Biochemist: The target is a YopX protein domain-containing protein from Chryseobacterium: MRKSDKSIHRICIAKIKRSTMKPYDFKWATFYENNSKILFQHYPFELHDEELIICSIIIDSDNFSILTTRKLITNENGTLHFGSLINAKNQLYGEFKSKDEDFTFGKVELEDGEILKYFIETRRGSMIMVQGVKTSIDIQKRTEKQVEKVANIYNNKIGKLLNDD

The starting minibinder is: MLRIENPRYTLYTEPPNEHGDVYIYVNVAGSPDDWQISLYPRDASDEEVREILEDAQEDAADFAASEERELQ

The two are predicted to dock like this:
Amino acid sequence: MRKSDKSIHRICIAKIKRSTMKPYDFKWATFYENNSKILFQHYPFELHDEELIICSIIIDSDNFSILTTRKLITNENGTLHFGSLINAKNQLYGEFKSKDEDFTFGKVELEDGEILKYFIETRRGSMIMVQGVKTSIDIQKRTEKQVEKVANIYNNKIGKLLNDD
Amino acid sequence: MLRIENPRYTLYTEPPNEHGDVYIYVNVAGSPDDWQISLYPRDASDEEVREILEDAQEDAADFAASEERELQ
């Protein structure tokens, strides 16, 4: 049975938050705890009514990646690519710890064998996109109960207290 | 203080921070730098800590596998 968009969103956000050190003051990368679709209403892609935004890295109008509960979208130098992460595989995580470059690229192999790149902000912000994408892929392989158990520990004890302010 | 070590990766913790969180760090074999891979709250039960550590170990294995592929 397909997992709901709300469940996917919650699980991904929990993973991002437990792998990202505070403060959340990154240059380009953001994760979205609340429904944020209006922020993307003028972007060159369509979203299903139930589809939710998980995270993004937005360098400029021609260079961005956005992860939703249904797809990964990359616009690289104005060229848009996207695809579902169902049955995808992480291929590379890039030089996400780089001290010299402010961004890098991850790569996923889609079900059809095509490679989709995505931007990653390096250093402290890197796990926003890395863990967002990784978790979106991994949730297909694991039972929802197993992944939700860890996410619930977070939401009930840490994330709730630290993020309600 | 926790340490889990094998040929592919090492996971370790530091004492709780000012918010009561225990950070979990990883070093992946072949990678020059450690990074924070997860955390758990100080008041987590032993079972909750075990589950968070299992989740972190699965992630560490995934990052190690990715590093191994890059070297090929």

Structural biologist: All structures and outcomes here are computed predictions, and none is confirmed by experiment.

Biochemist: What does W35Y/E48D/D62F do?

Structural biologist: Predicted binding is weaker. Shortening binder Glu48 loses its salt bridge to target Lys157, while binder Phe62 trades a bridge to target Lys134 for packing. Binder Tyr35 keeps the tryptophan's contacts. The lost charge pairs may outweigh the added packing.

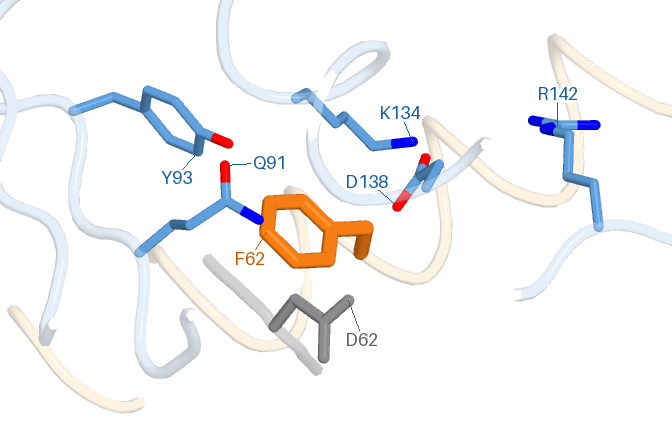
D62F near target Gln91, Tyr93 and Lys134, with the old side chain gray, the new one orange and target residues blue. Throughout, dashed lines are the polar contacts of just the one model drawn; some don't hold up in repeat predictions, and the text doesn't count them.

Biochemist: And E51A/E58R?

Structural biologist: The calculation shows no real preference, so the starting design stays. Binder Ala51 gives up a salt bridge to target Lys149, and binder Arg58 puts a like charge beside target Arg142, formerly its partner. Those bridges appear dispensable.

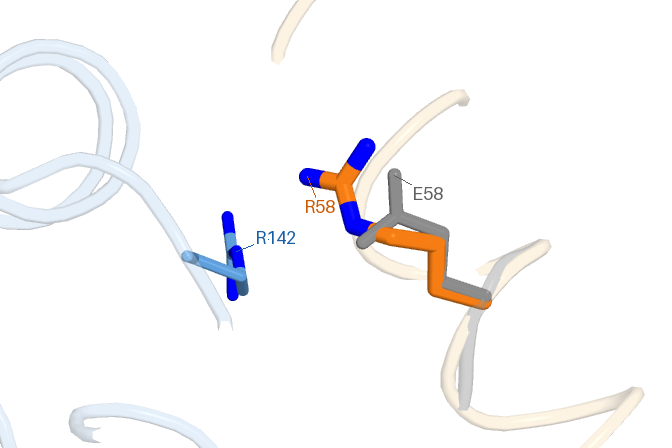
E58R beside target Arg142.

Biochemist: How does I37V/I52K/R69Y fare?

Structural biologist: It is strongly disfavored by the calculation. Beforehand, both binder isoleucines only graze the target, and binder Arg69 hydrogen-bonds to the backbone of target Asn90. The edited binder has no reliable placement, so contacts cannot explain the result.

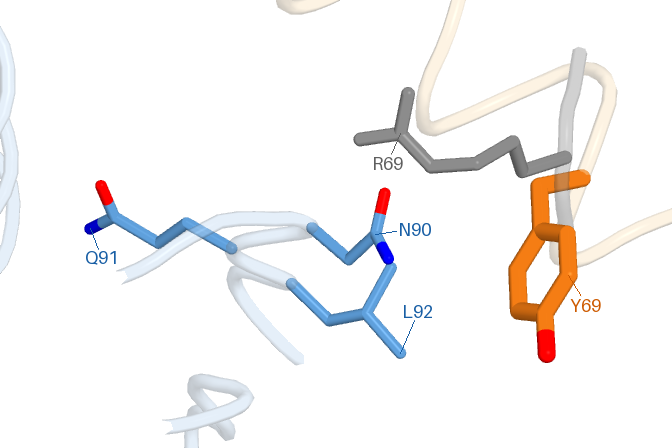
R69Y near target Asn90, Gln91 and Leu92.

Biochemist: What about L39V/E48K/S66T?

Structural biologist: The calculation disfavors it. Binder Val39 keeps the backbone hydrogen bond with target Arg18 but no longer reaches target Ile158. Reversing binder Glu48's charge removes its contacts with target Ile153 and Lys157, a plausible cost. Binder Thr66 rests against target Tyr93, as serine does.

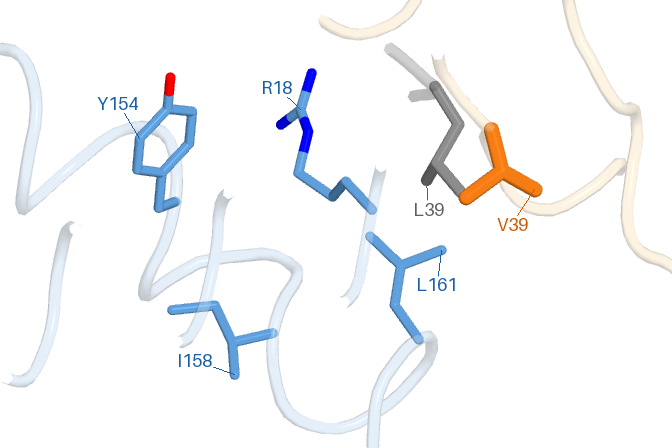
L39V with target Arg18, Tyr154 and Ile158.

Biochemist: What happens with Q36P/D55E/S66N?

Structural biologist: Predicted binding is stronger, making this the current lead. On the binder's helix, the longer Glu55 pairs with target Lys15 as well as Arg18, and Asn66 adds a hydrogen bond to target Tyr93's backbone. Binder Pro36 loses a hydrogen bond but stays against target Met21. The pose also shifts, adding salt bridges from binder Asp21 and Glu67 to target Lys22 and Lys97, respectively, so no single edit can take the credit.

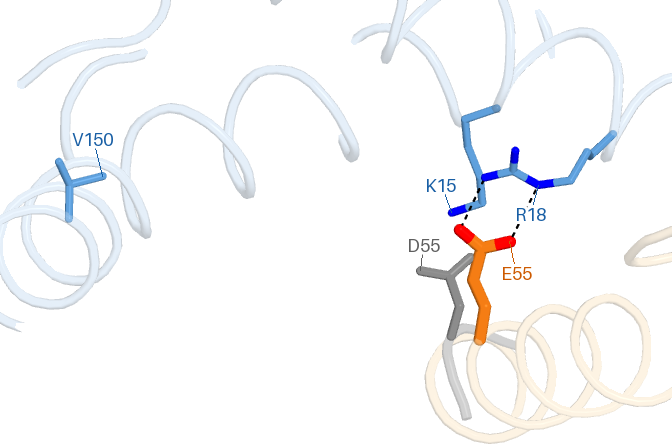
D55E with target Lys15, Arg18 and Val150.

Biochemist: Where does E58D/D59Q/F63Y land?

Structural biologist: Far behind the current lead in predicted binding. Neutral Gln59 forfeits the binder's salt bridges to target Lys15 and Lys134. Binder Tyr63 loses target Phe96, perhaps because a hydroxyl suits that nonpolar patch poorly. Binder position 58 has no lasting contact either way.

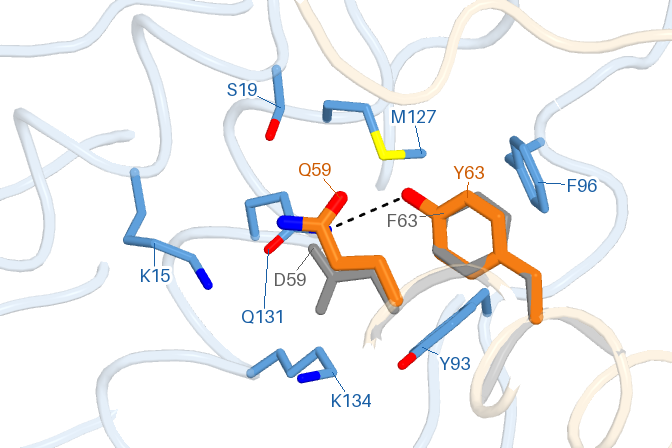
F63Y and D59Q near target Lys15, Phe96 and Lys134.

Biochemist: And F63V/E67G?

Structural biologist: Predicted binding is much weaker. Binder Val63 retains target Phe96 but loses Tyr93 and Met127, and binder Gly67 cannot bridge to target Lys97. The pose moves, probably because both edits strip support from the same stretch of helix.

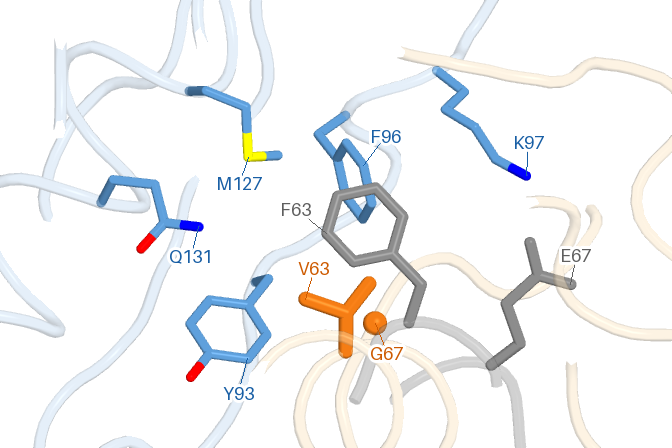
F63V and E67G near target Tyr93, Phe96 and Lys97.

Biochemist: What comes of I52A/D59E/F63M?

Structural biologist: Predicted binding is essentially unchanged, and the current lead stands. Binder Ala52 loses touch with target Arg18, and binder Met63 keeps only target Phe96. Binder Glu59 preserves both lysine bridges and adds a hydrogen bond to target Gln131, which may compensate.

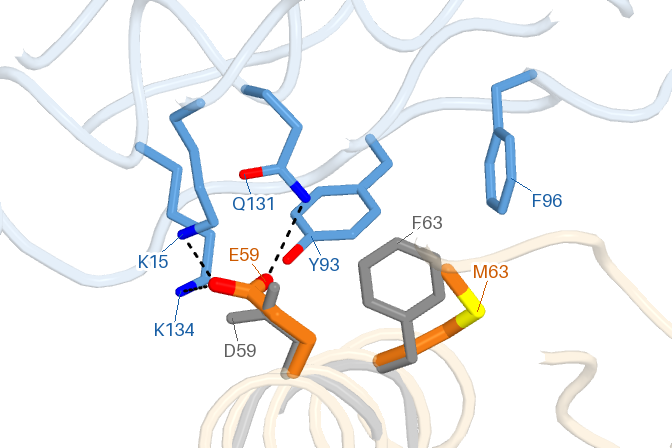
D59E and F63M near target Lys15, Phe96 and Gln131, with the old binder overlaid on the new pose.

Biochemist: How about D59H/D62L/E70Y?

Structural biologist: The calculation disfavors it heavily. Binder His59 hydrogen-bonds to target Tyr93 but abandons the lysine bridges. Binder Leu62 still touches target Lys134, while binder Tyr70 swaps a hydrogen bond to target Gly94 for packing. Removing acids beside the target's lysines is a likely cost.

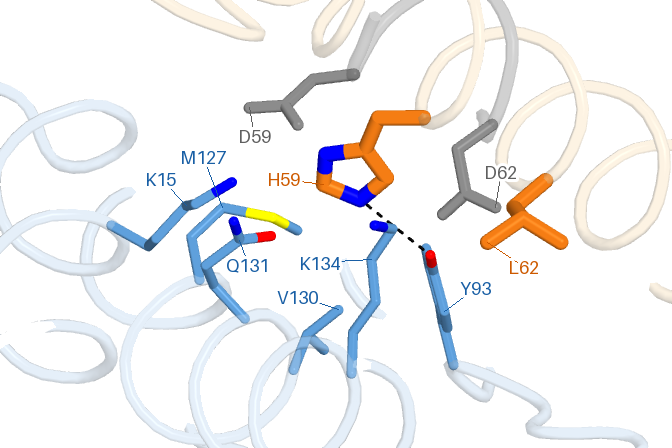
D59H and D62L near target Lys15, Tyr93 and Lys134.

Biochemist: What does Y25F/E55D/N66E give?

Structural biologist: Weaker predicted binding. Binder Asp55 still bridges to target Lys15 and Arg18, and adds Arg142, but binder Glu66 loses the hydrogen bond to target Tyr93. Binder position 25 stays off the interface. The pose shifts and the bridges to target Lys22 and Lys97 disappear, suggesting that overall seating matters more than an extra local charge pair.

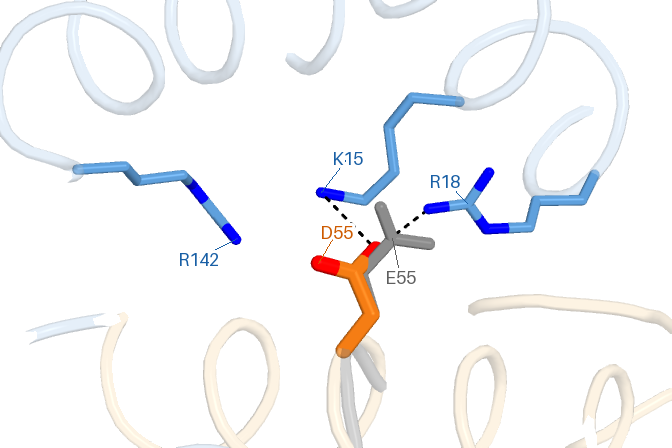
E55D with target Lys15, Arg18 and Arg142, the old binder overlaid on the new pose.

Biochemist: And H19Y/I52Y/E70Q?

Structural biologist: This candidate is favored by the calculation and becomes the current lead. Binder Tyr19 lies against target Lys22 and Pro23, where histidine has no lasting contact. Binder Tyr52 maintains contact with target Arg18. Binder Gln70 gives up a hydrogen bond to target Gly94 but removes a like charge near target Glu95. New packing and reduced repulsion may both help.

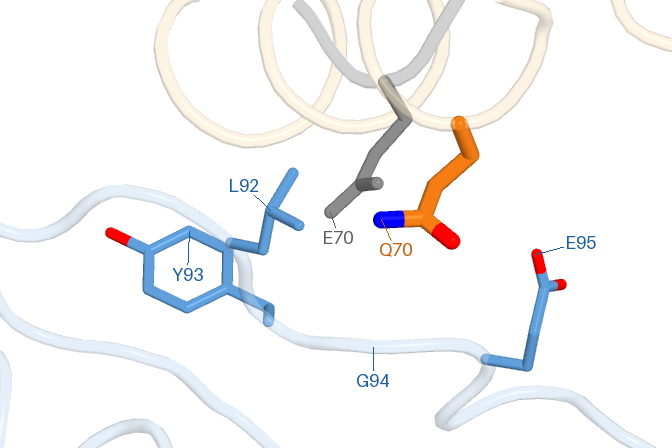
E70Q beside target Gly94 and Glu95.

Biochemist: How does D21N/P36L/F63W compare?

Structural biologist: Predicted binding is far weaker. Binder Asn21 loses the bridge to target Lys22, and binder Tyr19 slips off that lysine too. Binder Trp63 gains target Phe96 but loses Tyr93 and Val130, possibly through excess bulk. Binder Leu36 simply preserves contact with target Met21.

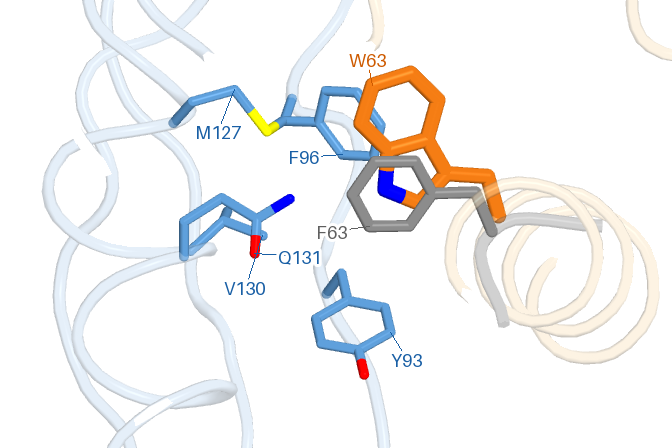
F63W among target Tyr93, Phe96, Met127 and Val130.

Biochemist: What about D33E/Y52F?

Structural biologist: The calculation favors it, so the current lead now carries both edits. The longer binder Glu33 reaches target Lys99 for a salt bridge. Without the hydroxyl, binder Phe52 extends its contacts beyond target Arg18 to Val150, Ile153 and Tyr154, a largely nonpolar helix face that should suit a plain ring. Binder Pro41 and Asp43 also engage target Lys157. Either edit could drive the gain.

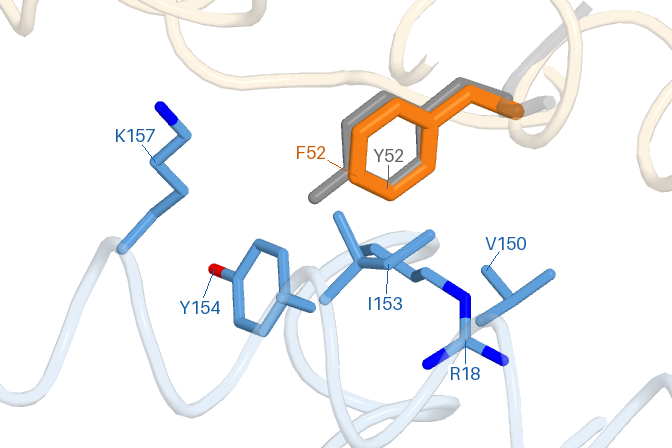
Y52F with target Arg18, Val150, Ile153 and Tyr154.

Biochemist: And W35Y/L39W/R69Q?

Structural biologist: It is sharply disfavored by the calculation. The smaller binder Tyr35 loses target Arg123 and Met127. Binder Trp39 adds hydrogen bonds to the target backbone around Arg18 but leaves target Tyr154, while binder Gln69 meets target Leu92. The pose shifts and the binder lets go of target Lys22 and Pro23, perhaps to accommodate Trp39.

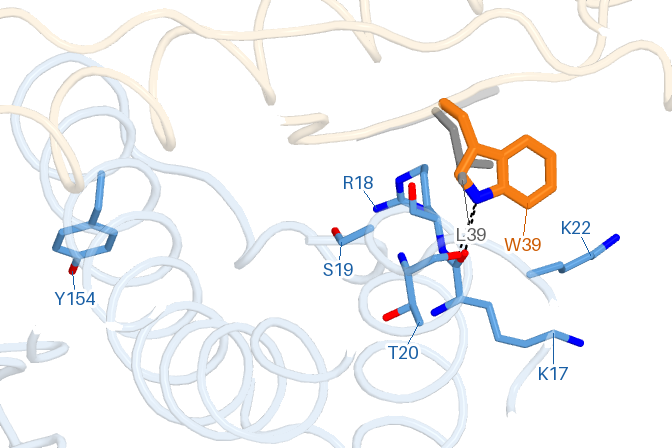
L39W near target Lys17, Arg18, Thr20 and Tyr154.

Biochemist: What is the outcome for L39F/E48K/F63W?

Structural biologist: Predicted binding is considerably weaker. Binder Phe39 exchanges target Tyr154 for Lys17, binder Lys48 loses target Ile153 and the Lys157 bridge, and binder Trp63 loses target Val130. The pose moves again; both bulk and charge reversal may contribute.

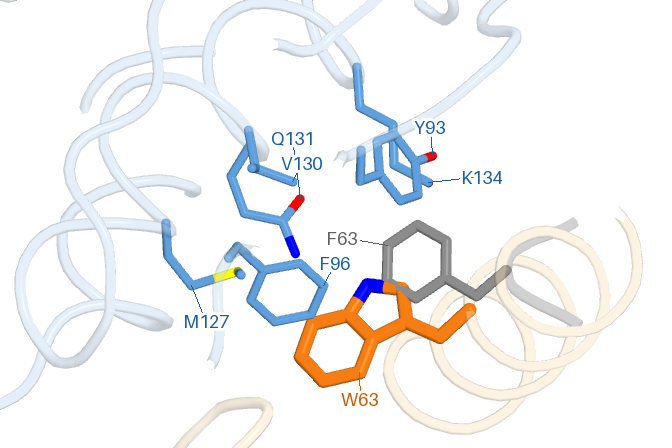
F63W with target Tyr93, Phe96, Met127 and Val130.

Biochemist: How does Y19L/D59E do?

Structural biologist: The calculation strongly disfavors it. Binder Leu19 keeps target Lys22 but loses Pro23. Binder Glu59 again retains its bridges and hydrogen-bonds to target Gln131, while the binder's helix loses some packing against target Val150 and Ile153. These modest changes do not fully explain so large a drop.

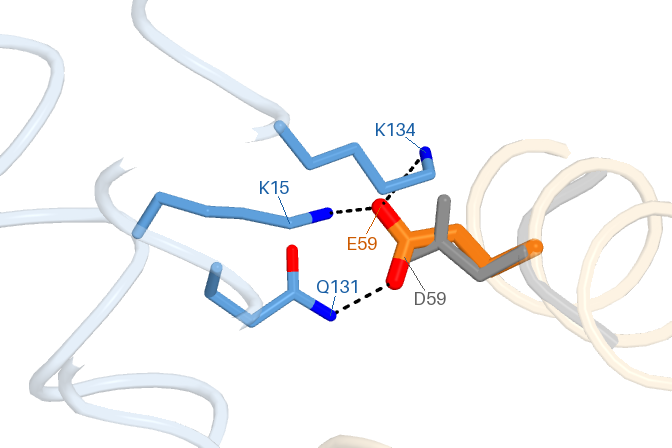
D59E with target Lys15, Gln131 and Lys134, the old binder overlaid on the new pose.

Biochemist: And D43E/E55Y/D59N?

Structural biologist: Predicted binding is much weaker. Binder Tyr55 and Asn59 make hydrogen bonds but surrender the salt bridges to target Lys15, Arg18 and Lys134. Binder Glu43 also loses the backbone hydrogen bond to target Lys157. Neutral partners seem a poor substitute for acids at this basic cluster.

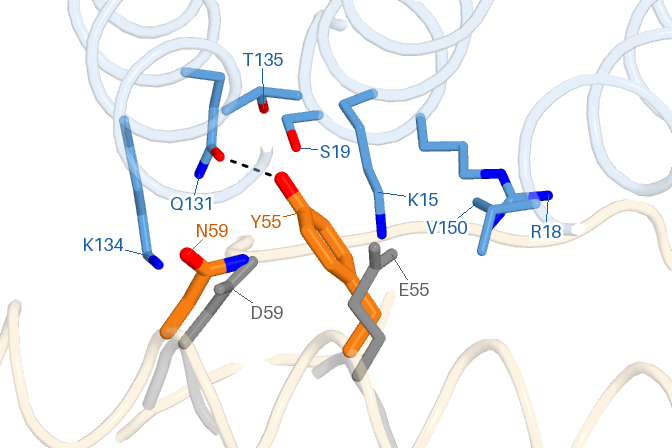
E55Y and D59N near target Lys15, Arg18 and Lys134.

Biochemist: Which design is best overall?

Structural biologist: The one carrying H19Y/D33E/Q36P/I52F/D55E/S66N/E70Q, with a confidently modelled interface and far stronger predicted binding than the start.

Its sequence is: MLRIENPRYTLYTEPPNEYGDVYIYVNVAGSPEDWPISLYPRDASDEEVREFLEEAQEDAADFAANEERQLQ

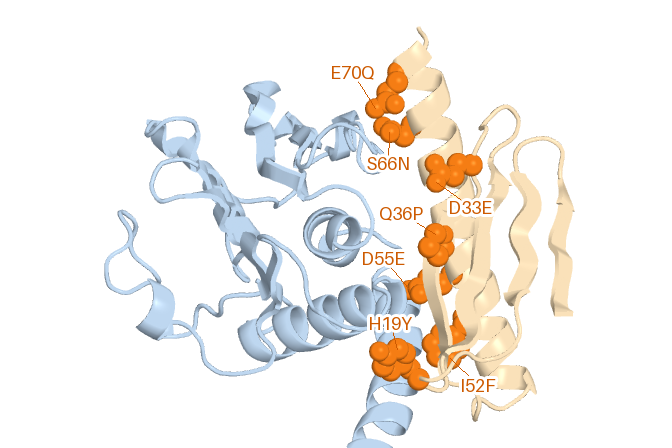
The final complex, with the target pale blue, the binder pale orange and side chains that differ from the start as orange spheres.

Biochemist: What does this target want from a binder?

Structural biologist: The predictions favor acids facing its basic residues, especially binder Glu55 and Asp59 at target Lys15, Arg18 and Lys134, and binder Glu48 at target Lys157. Binder Asp21, Glu33 and Glu67 pair with further lysines.

They also favor well-fitted nonpolar groups: binder Trp35 and Phe63 around target Phe96 and Met127, binder Phe52 against target Val150, Ile153 and Tyr154, and binder Tyr19 at target Pro23. Binder Leu39 combines a moderate size with a backbone hydrogen bond to target Arg18.

Candidates are disfavored when they neutralize binder positions 55 or 59, shorten or reverse Glu48, shrink Trp35, resize Leu39 or enlarge Phe63, although methionine at 63 is tolerated in one combination. Because every candidate combines edits, these position-by-position preferences remain inferences.